# Side-chain replacements in a minibinder against RidA

The target was the enamine deaminase RidA (YjgF/YER057c/UK114 family) from Actinomycetes.

Target sequence: MTHTAHDTTVHINPTTWNAGFHYDQAQLRRAPEMLLTLAGQGPVDASGQLLHPGEVAPQLAAAFANVEELLAAGGMGLRDVLRMTVFTTDVDGTLAAYGAIVSRLAAAGATPPATLVGVTRLAIPGMTVEIEVTAGR

Starting binder sequence: GVKILYSLDPDYPKYDQKNSKFVLMLVDKNNKISSKELPPGTSLEEAKKVVEEIKDDYELIVVMFIPAR

This is the structural model for those sequences.
């Protein structure tokens, strides 16, 4: 593209302790003209098959791929993500795999405010992760 | 001991290594959270040496790779 759209998002990090975690503590944006809200995305394929039961790393990759697919279907990309929450039954395993998501976000120039949180279980047996995203532009 | 997680995109070697960086997410034994960015172009082997040098001060070290934008 010969014309670069300027990002008007204000990235708010009043301290620096979180700099290496690659998320903004807050972002201030103008109200988007369109909001795209996603249902929580699990590691489930188009036929309804749970992928990689009990295996956090490939499940996280599959869930994130489903997030990316829905963003694209809504005309959005990773830079449009306003908020991301990752639910997991295995926090340490998810932390060990999360860097792939961080790298993809960084490559897209995205630092959405995010939460990673452990839960007792998710609704589907064998599901270890679920990702909830709100996007807007 | 210390929990050390190398949380890397399996494809990290395909990114621009010269302008990209490893970052350490750190929690020390007094529950203080911090981060340390290594100079761009630092190799994984070099990052591992840094981790070995500092690990006795921490309870959690997570190593991530941040591609250049």
């Amino acid at each position: 593209m010969t014309h670069t759209a300027h990002d008007t998002t204000v990235h708010i990090n009043p301290t620096t302790w979180n700099a290496g975690f690659h998320y903004d503590q807050a972002q201030l944006r103008r109200a988007p003209e369109m909001l795209l809200t996603l249902a929580g995305q699990g590691p489930v394929d188009a036929s309804g098959q749970l992928l990689h039961p009990g295996e956090v790393a490939p499940q996280l990759a599959a869930a994130f791929a489903n997030v990316e697919e829905l963003l694209a279907a809504g005309g959005m990309g990773l830079r449009d993500v306003l908020r991301m929450t990752v639910f997991t039954t295995d926090v340490d395993g998810t932390l060990a795999a999360y860097g792939a998501i961080v790298s993809r976000l960084a490559a897209a120039g995205a630092t959405p405010p995010a939460t990673l949180v452990g839960v007792t279980r998710l609704a589907i047996p064998g599901m270890t992760v679920e990702i909830e995203v709100t996007a807007g532009r | 001991g210390v929990k050390i997680l190398y949380s890397l995109d399996p494809d990290y070697p395909k990114y621009d290594q010269k302008n990209s960086k490893f970052v350490l997410m750190l929690v020390d034994k007094n529950n203080k959270i911090s981060s340390k960015e290594l100079p761009p172009g630092t190799s994984l082997e070099e990052a591992k040496k840094v981790v070995e040098e500092i690990k006795d001060d921490y309870e959690l070290i997570v190593v991530m790779f941040i591609p250049a934008r």

Every structure and outcome described here was computed rather than measured.

## 1. P67Y

The binder's loop residue P67, which rested against the target's helical S103 and A107, became tyrosine. The candidate ranked far lower than the starting design. Y67 only grazed S103, and the backbone hydrogen bond from binder F65 to that serine disappeared. Proline's compact, rigid ring probably held this segment against the helix.

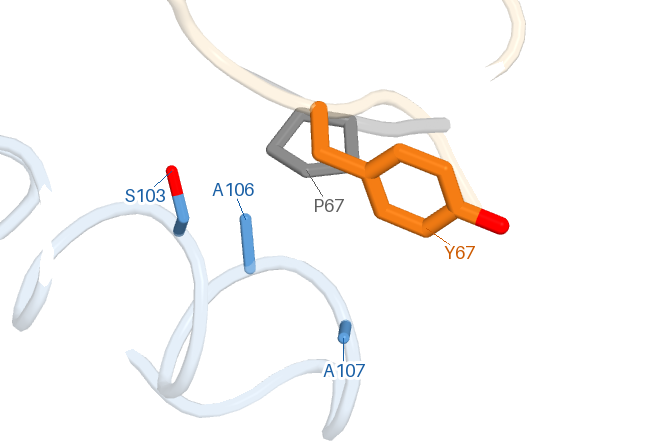
P67Y beside target S103, A106 and A107, with the old side chain gray, the new one orange and target residues blue. In every panel, a dashed line is a polar contact in that particular model; the text follows the consensus of the predictions, so the two can differ.

## 2. S7N + P67V

Binder S7, in a loop, hydrogen-bonded to the backbone of target L95, A96, Y98 and G99, while P67 met S103 and A107. With both replaced, predicted binding was much weaker. No reliable binding arrangement emerged. Asparagine may be too long for the serine's niche, but either replacement could have been responsible.

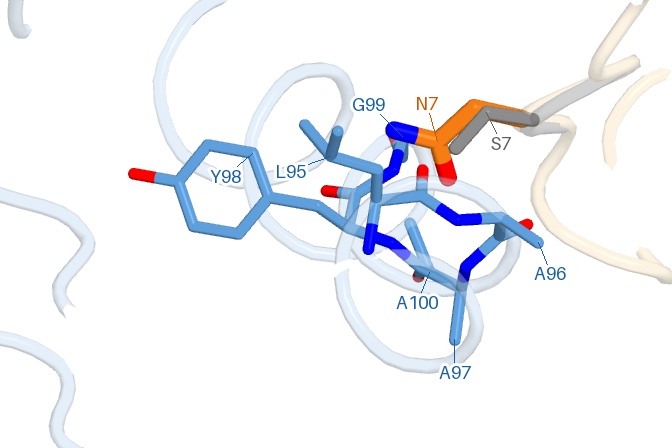
S7N, overlaid on the earlier design's pose, with target L95 through A100.

## 3. Y15R

Binder loop residue Y15 lightly brushed target S103, R104 and A107. The arginine variant came out behind in the prediction. R15 skimmed only S103, and although other hydrogen bonds formed, the one from binder F65 was lost. A positive charge near target R104 may have been unwelcome.

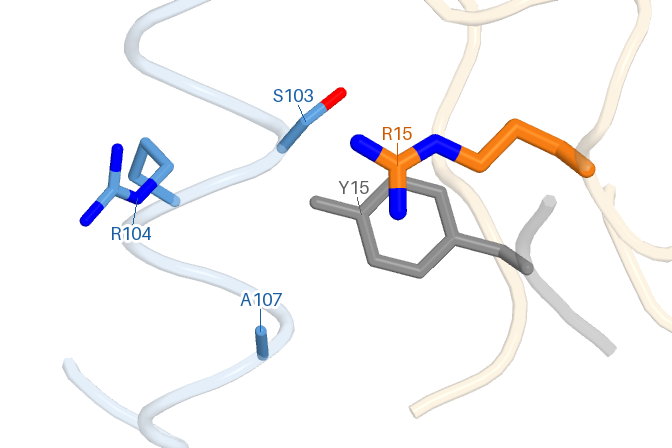
Y15R with target S103, R104 and A107.

## 4. K3H + Y6M + P67Q

On the binder's first strand, K3 formed a salt bridge with target D92 and Y6 grazed A96; P67 lay against S103 and A107. This candidate ranked far lower and could not be placed confidently on the target. Losing the lysine's charge or the proline's rigidity could each have contributed.

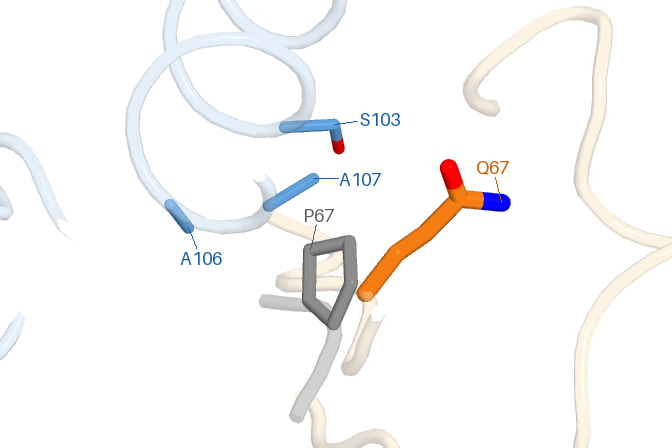
P67Q, overlaid on the earlier design's pose, with target S103, A106 and A107.

## 5. P67N

Asparagine alone replaced the binder proline that touched target S103 and A107. The predicted effect was strongly negative. N67 made a backbone hydrogen bond to S103 but lacked the contact with A107, and binder M64 lost its hold on G99 and V102. As with tyrosine, the proline's shape seemed hard to substitute.

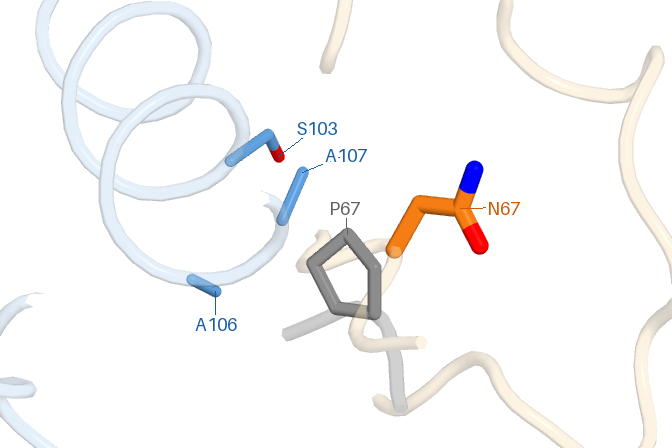
P67N with target S103, A106 and A107.

## 6. D9N

Binder loop residue D9, lying against target A100 and S103, became its neutral amide. The candidate was expected to be a much weaker binder. N9 kept both contacts and added a hydrogen bond to S103, while binder F65 lost its own. Given the similar shapes, the missing negative charge near target R104 was a plausible cause.

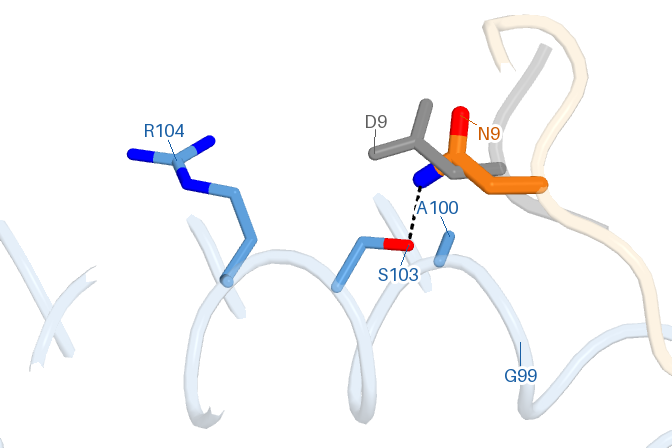
D9N with target G99, A100, S103 and R104.

## 7. S34N + M64F

Binder S34, on the third strand, brushed target W17 and F21; M64, on the fourth, touched G99 and V102. The candidate ranked higher and became the current lead. N34 remained peripheral, whereas F64 retained methionine's contacts and also reached G20, F21 and Y98. An aromatic ring bridging the two helices was the likelier explanation, although the replacements were not tested separately.

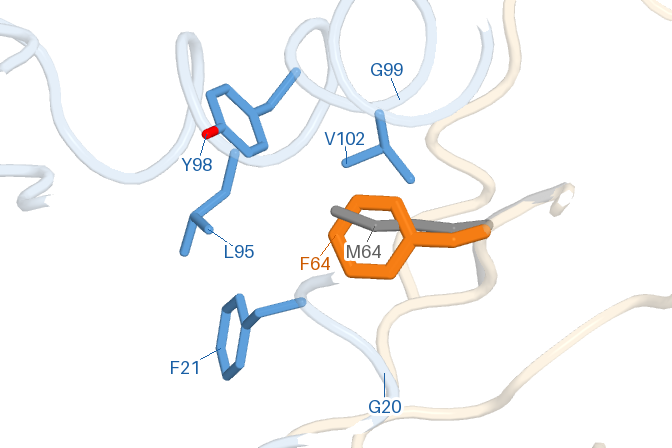
M64F with target G20, F21, L95, Y98, G99 and V102.

## 8. S7F + F65G

These replacements involved binder S7, bonded to the target backbone around A96, and the fourth strand's F65, whose backbone bonded to S103. The candidate came out far behind the current lead in the prediction, with no dependable docking geometry. Phenylalanine cannot reproduce serine's hydrogen bonds, and glycine may have loosened the strand.

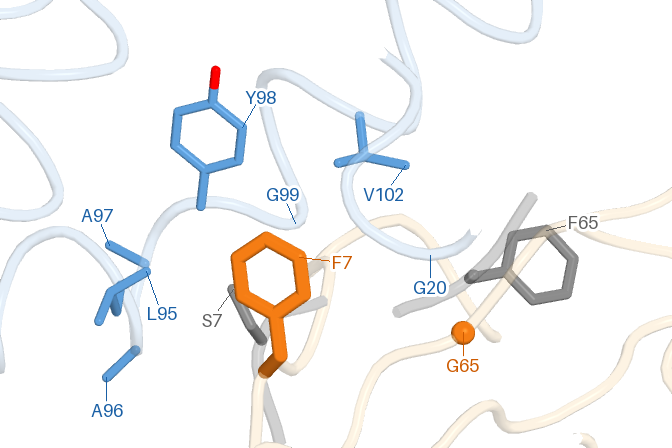
S7F + F65G with target G20, L95 through G99, and V102.

## 9. F64V

Valine replaced binder F64, which spanned target G20, F21, Y98, G99 and V102. Predicted binding was weaker. V64 reached only G20, suggesting that a short, branched side chain left this hydrophobic space underfilled.

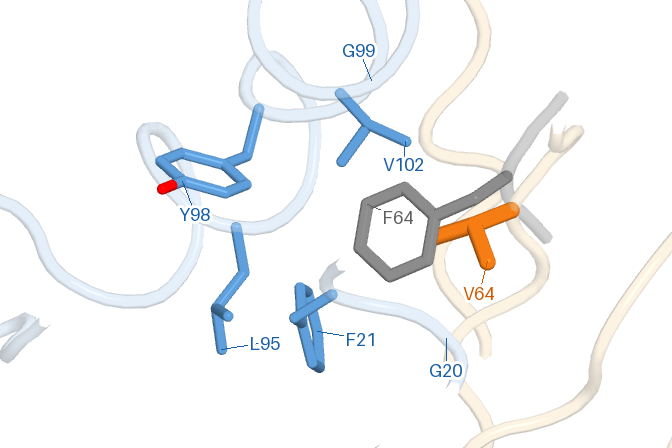
F64V with target G20, F21, L95, Y98, G99 and V102.

## 10. K3S

Binder K3, the salt-bridge partner of target D92, was shortened to serine. The predicted effect was negative. S3 made no lasting contact with the target, presumably because it had neither the reach nor the charge to engage the aspartate.

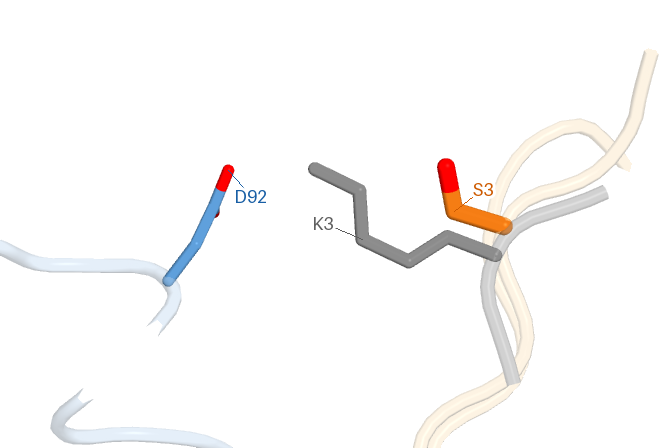
K3S with target D92.

## 11. L5F

On the binder's first strand, L5 sat against target L95 and A96. The phenylalanine variant was expected to be a stronger binder and took over as the current lead, retaining N34 and F64. F5 preserved both contacts and extended to D92. Its broad ring probably covered more of the helix surface.

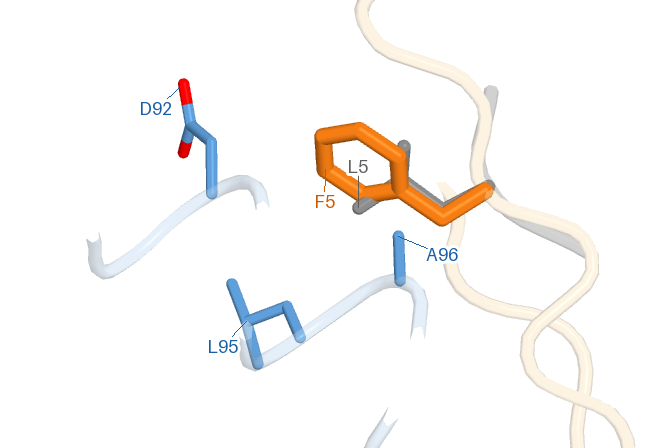
L5F with target D92, L95 and A96.

## 12. D9N + K32N

In the current lead, binder D9 touched target A100 and formed a salt bridge with R104, while K32 on the third strand had no regular target partner. The candidate ranked far lower. N32 stayed clear of the interface, and N9 exchanged the salt bridge for a hydrogen bond to S103, which again lost its bond to binder F65. This echoed D9N alone and supported a role for the charge.

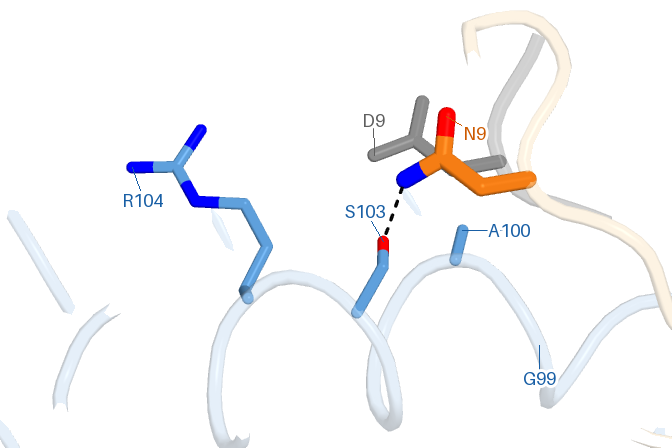
D9N with target G99, A100, S103 and R104.

## 13. P10I + Y15V

Two binder loop residues changed: P10, which grazed target A100, and Y15, which now leaned on A107. Predicted binding was weaker. Neither new side chain maintained contact, and both the D9 salt bridge and the F65 hydrogen bond vanished. The original pair may have shaped the loop that presented D9.

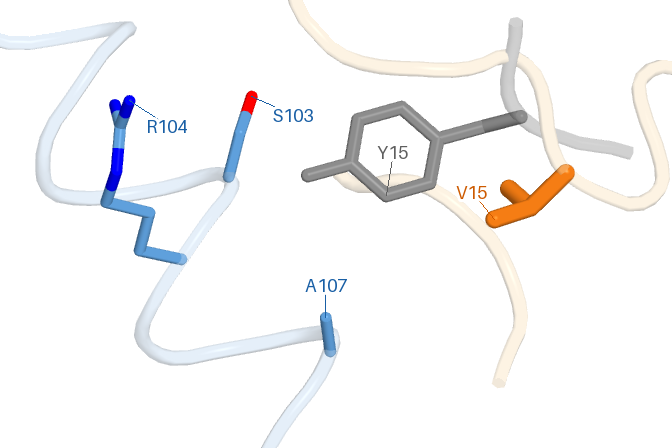
Y15V with target S103, R104 and A107.

## 14. D9V

Valine replaced binder D9, the neighbor of target A100 and R104. The predicted effect was strongly negative. V9 touched only S103, and binder I66 and P67 lost contact with H22 and A107, respectively. Polar and nonpolar substitutes had now both ranked lower, consistent with a preference for the carboxylate.

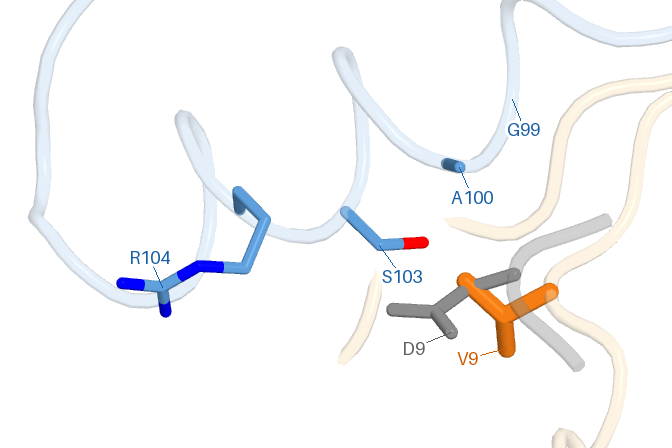
D9V with target G99, A100, S103 and R104.

## 15. V23T + M25Q + L60M

On the binder's second strand, V23 touched target G20 and M25 touched F21; L60, on the fourth, skimmed L95. The candidate ranked about level with the current lead, which was kept. T23 hydrogen-bonded to the backbone of G20, Q25 to that of W17, G20 and F21, and M60 remained marginal. The new bonds may only have repaid the cost of stripping water from polar groups.

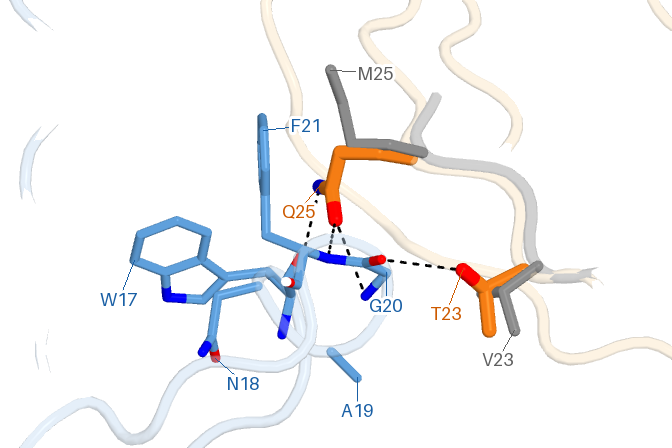
M25Q + V23T with target W17 through F21.

## 16. P13E + V23T + P40K

Binder loop prolines P13 and P40 had no persistent target contacts, while V23 rested on G20. This candidate came out ahead in the prediction and became the current lead. E13 and K40 made no lasting contacts either. T23 added a hydrogen bond to the G20 backbone, and binder S35 gained bonds to the backbone of W17 and A19, although F64 no longer reached G20. Threonine supplies a hydroxyl while keeping valine's shape, which may have helped, but its contribution was not isolated.

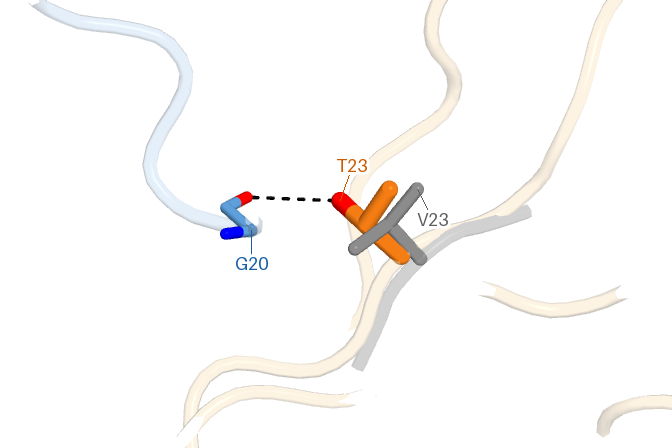
V23T with target G20.

## 17. L8G + P10L + N34K

Binder loop residue L8 brushed target A96, G99 and A100, P10 brushed A100, and N34 lay at the edge of W17 and F21. The candidate was expected to be a weaker binder. G8 formed a main-chain hydrogen bond with A96, L10 settled against A100, and K34 stayed peripheral. However, binder D9 lost contact with A100 and Y15 with S103. Added loop flexibility might have outweighed the gains.

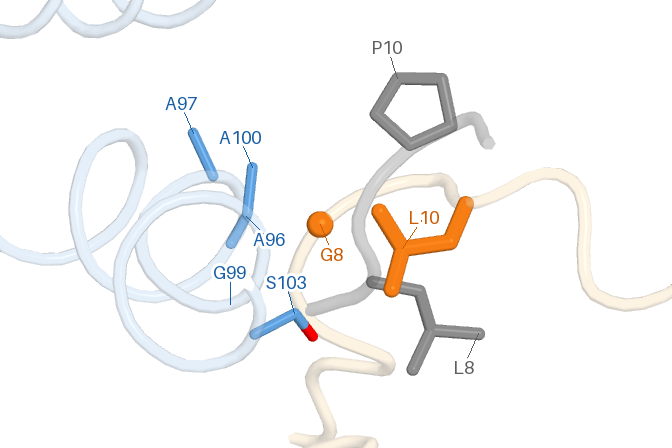
L8G + P10L with target A96, A97, G99, A100 and S103.

## 18. S7K + F64L + R69K

Binder S7 bonded to the target's helical backbone, F64 covered Y98, G99 and V102, and the terminal R69 touched G109. Predicted binding was much weaker, and the model found no convincing placement. Lysine probably did not fit the serine's niche, though the smaller L64 or the terminal replacement could also have mattered.

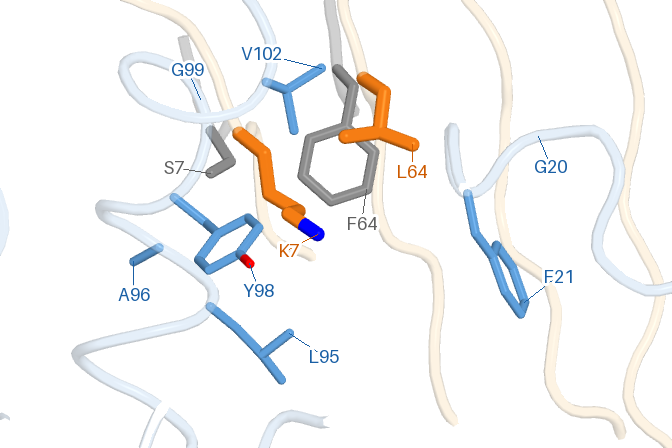
S7K + F64L with target G20, F21, L95, A96, Y98, G99 and V102.

## What the predictions favor

Candidate 16 was the best overall and ranked far higher than the starting design, with a confidently predicted interface. It carried L5F + P13E + V23T + S34N + P40K + M64F.

Final binder sequence: GVKIFYSLDPDYEKYDQKNSKFTLMLVDKNNKINSKELPKGTSLEEAKKVVEEIKDDYELIVVFFIPAR

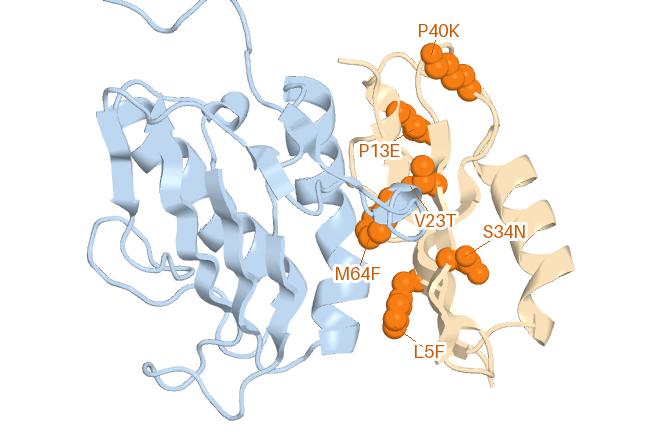
The final complex, with the target pale blue, the binder pale orange and side chains that differ from the start shown as orange spheres.

Along the target helix from D92 to A107, the predictions favored a positive side chain at binder position 3, facing D92, and phenylalanines at 5 and 64, covering L95 and A96, and Y98, G99 and V102, respectively. They favored aspartate at 9, although its salt bridge to R104 did not appear in every lead, including the last. Proline suited position 67, and tyrosine was best retained at 15. A small hydroxyl at 7 appeared important, but S7 was only ever replaced alongside other residues.

Around target W17 to F21, the best design combined hydrophobic contacts from binder M25 and I33 with hydrogen bonds from T23 and S35 to the target backbone.

The predictions argued against neutralizing positions 3 or 9, shrinking 64, replacing P67 and, less certainly, enlarging 7. New hydrogen bonds did not in themselves raise a candidate's rank, and many lower-ranked candidates had lost the existing one between binder F65 and target S103.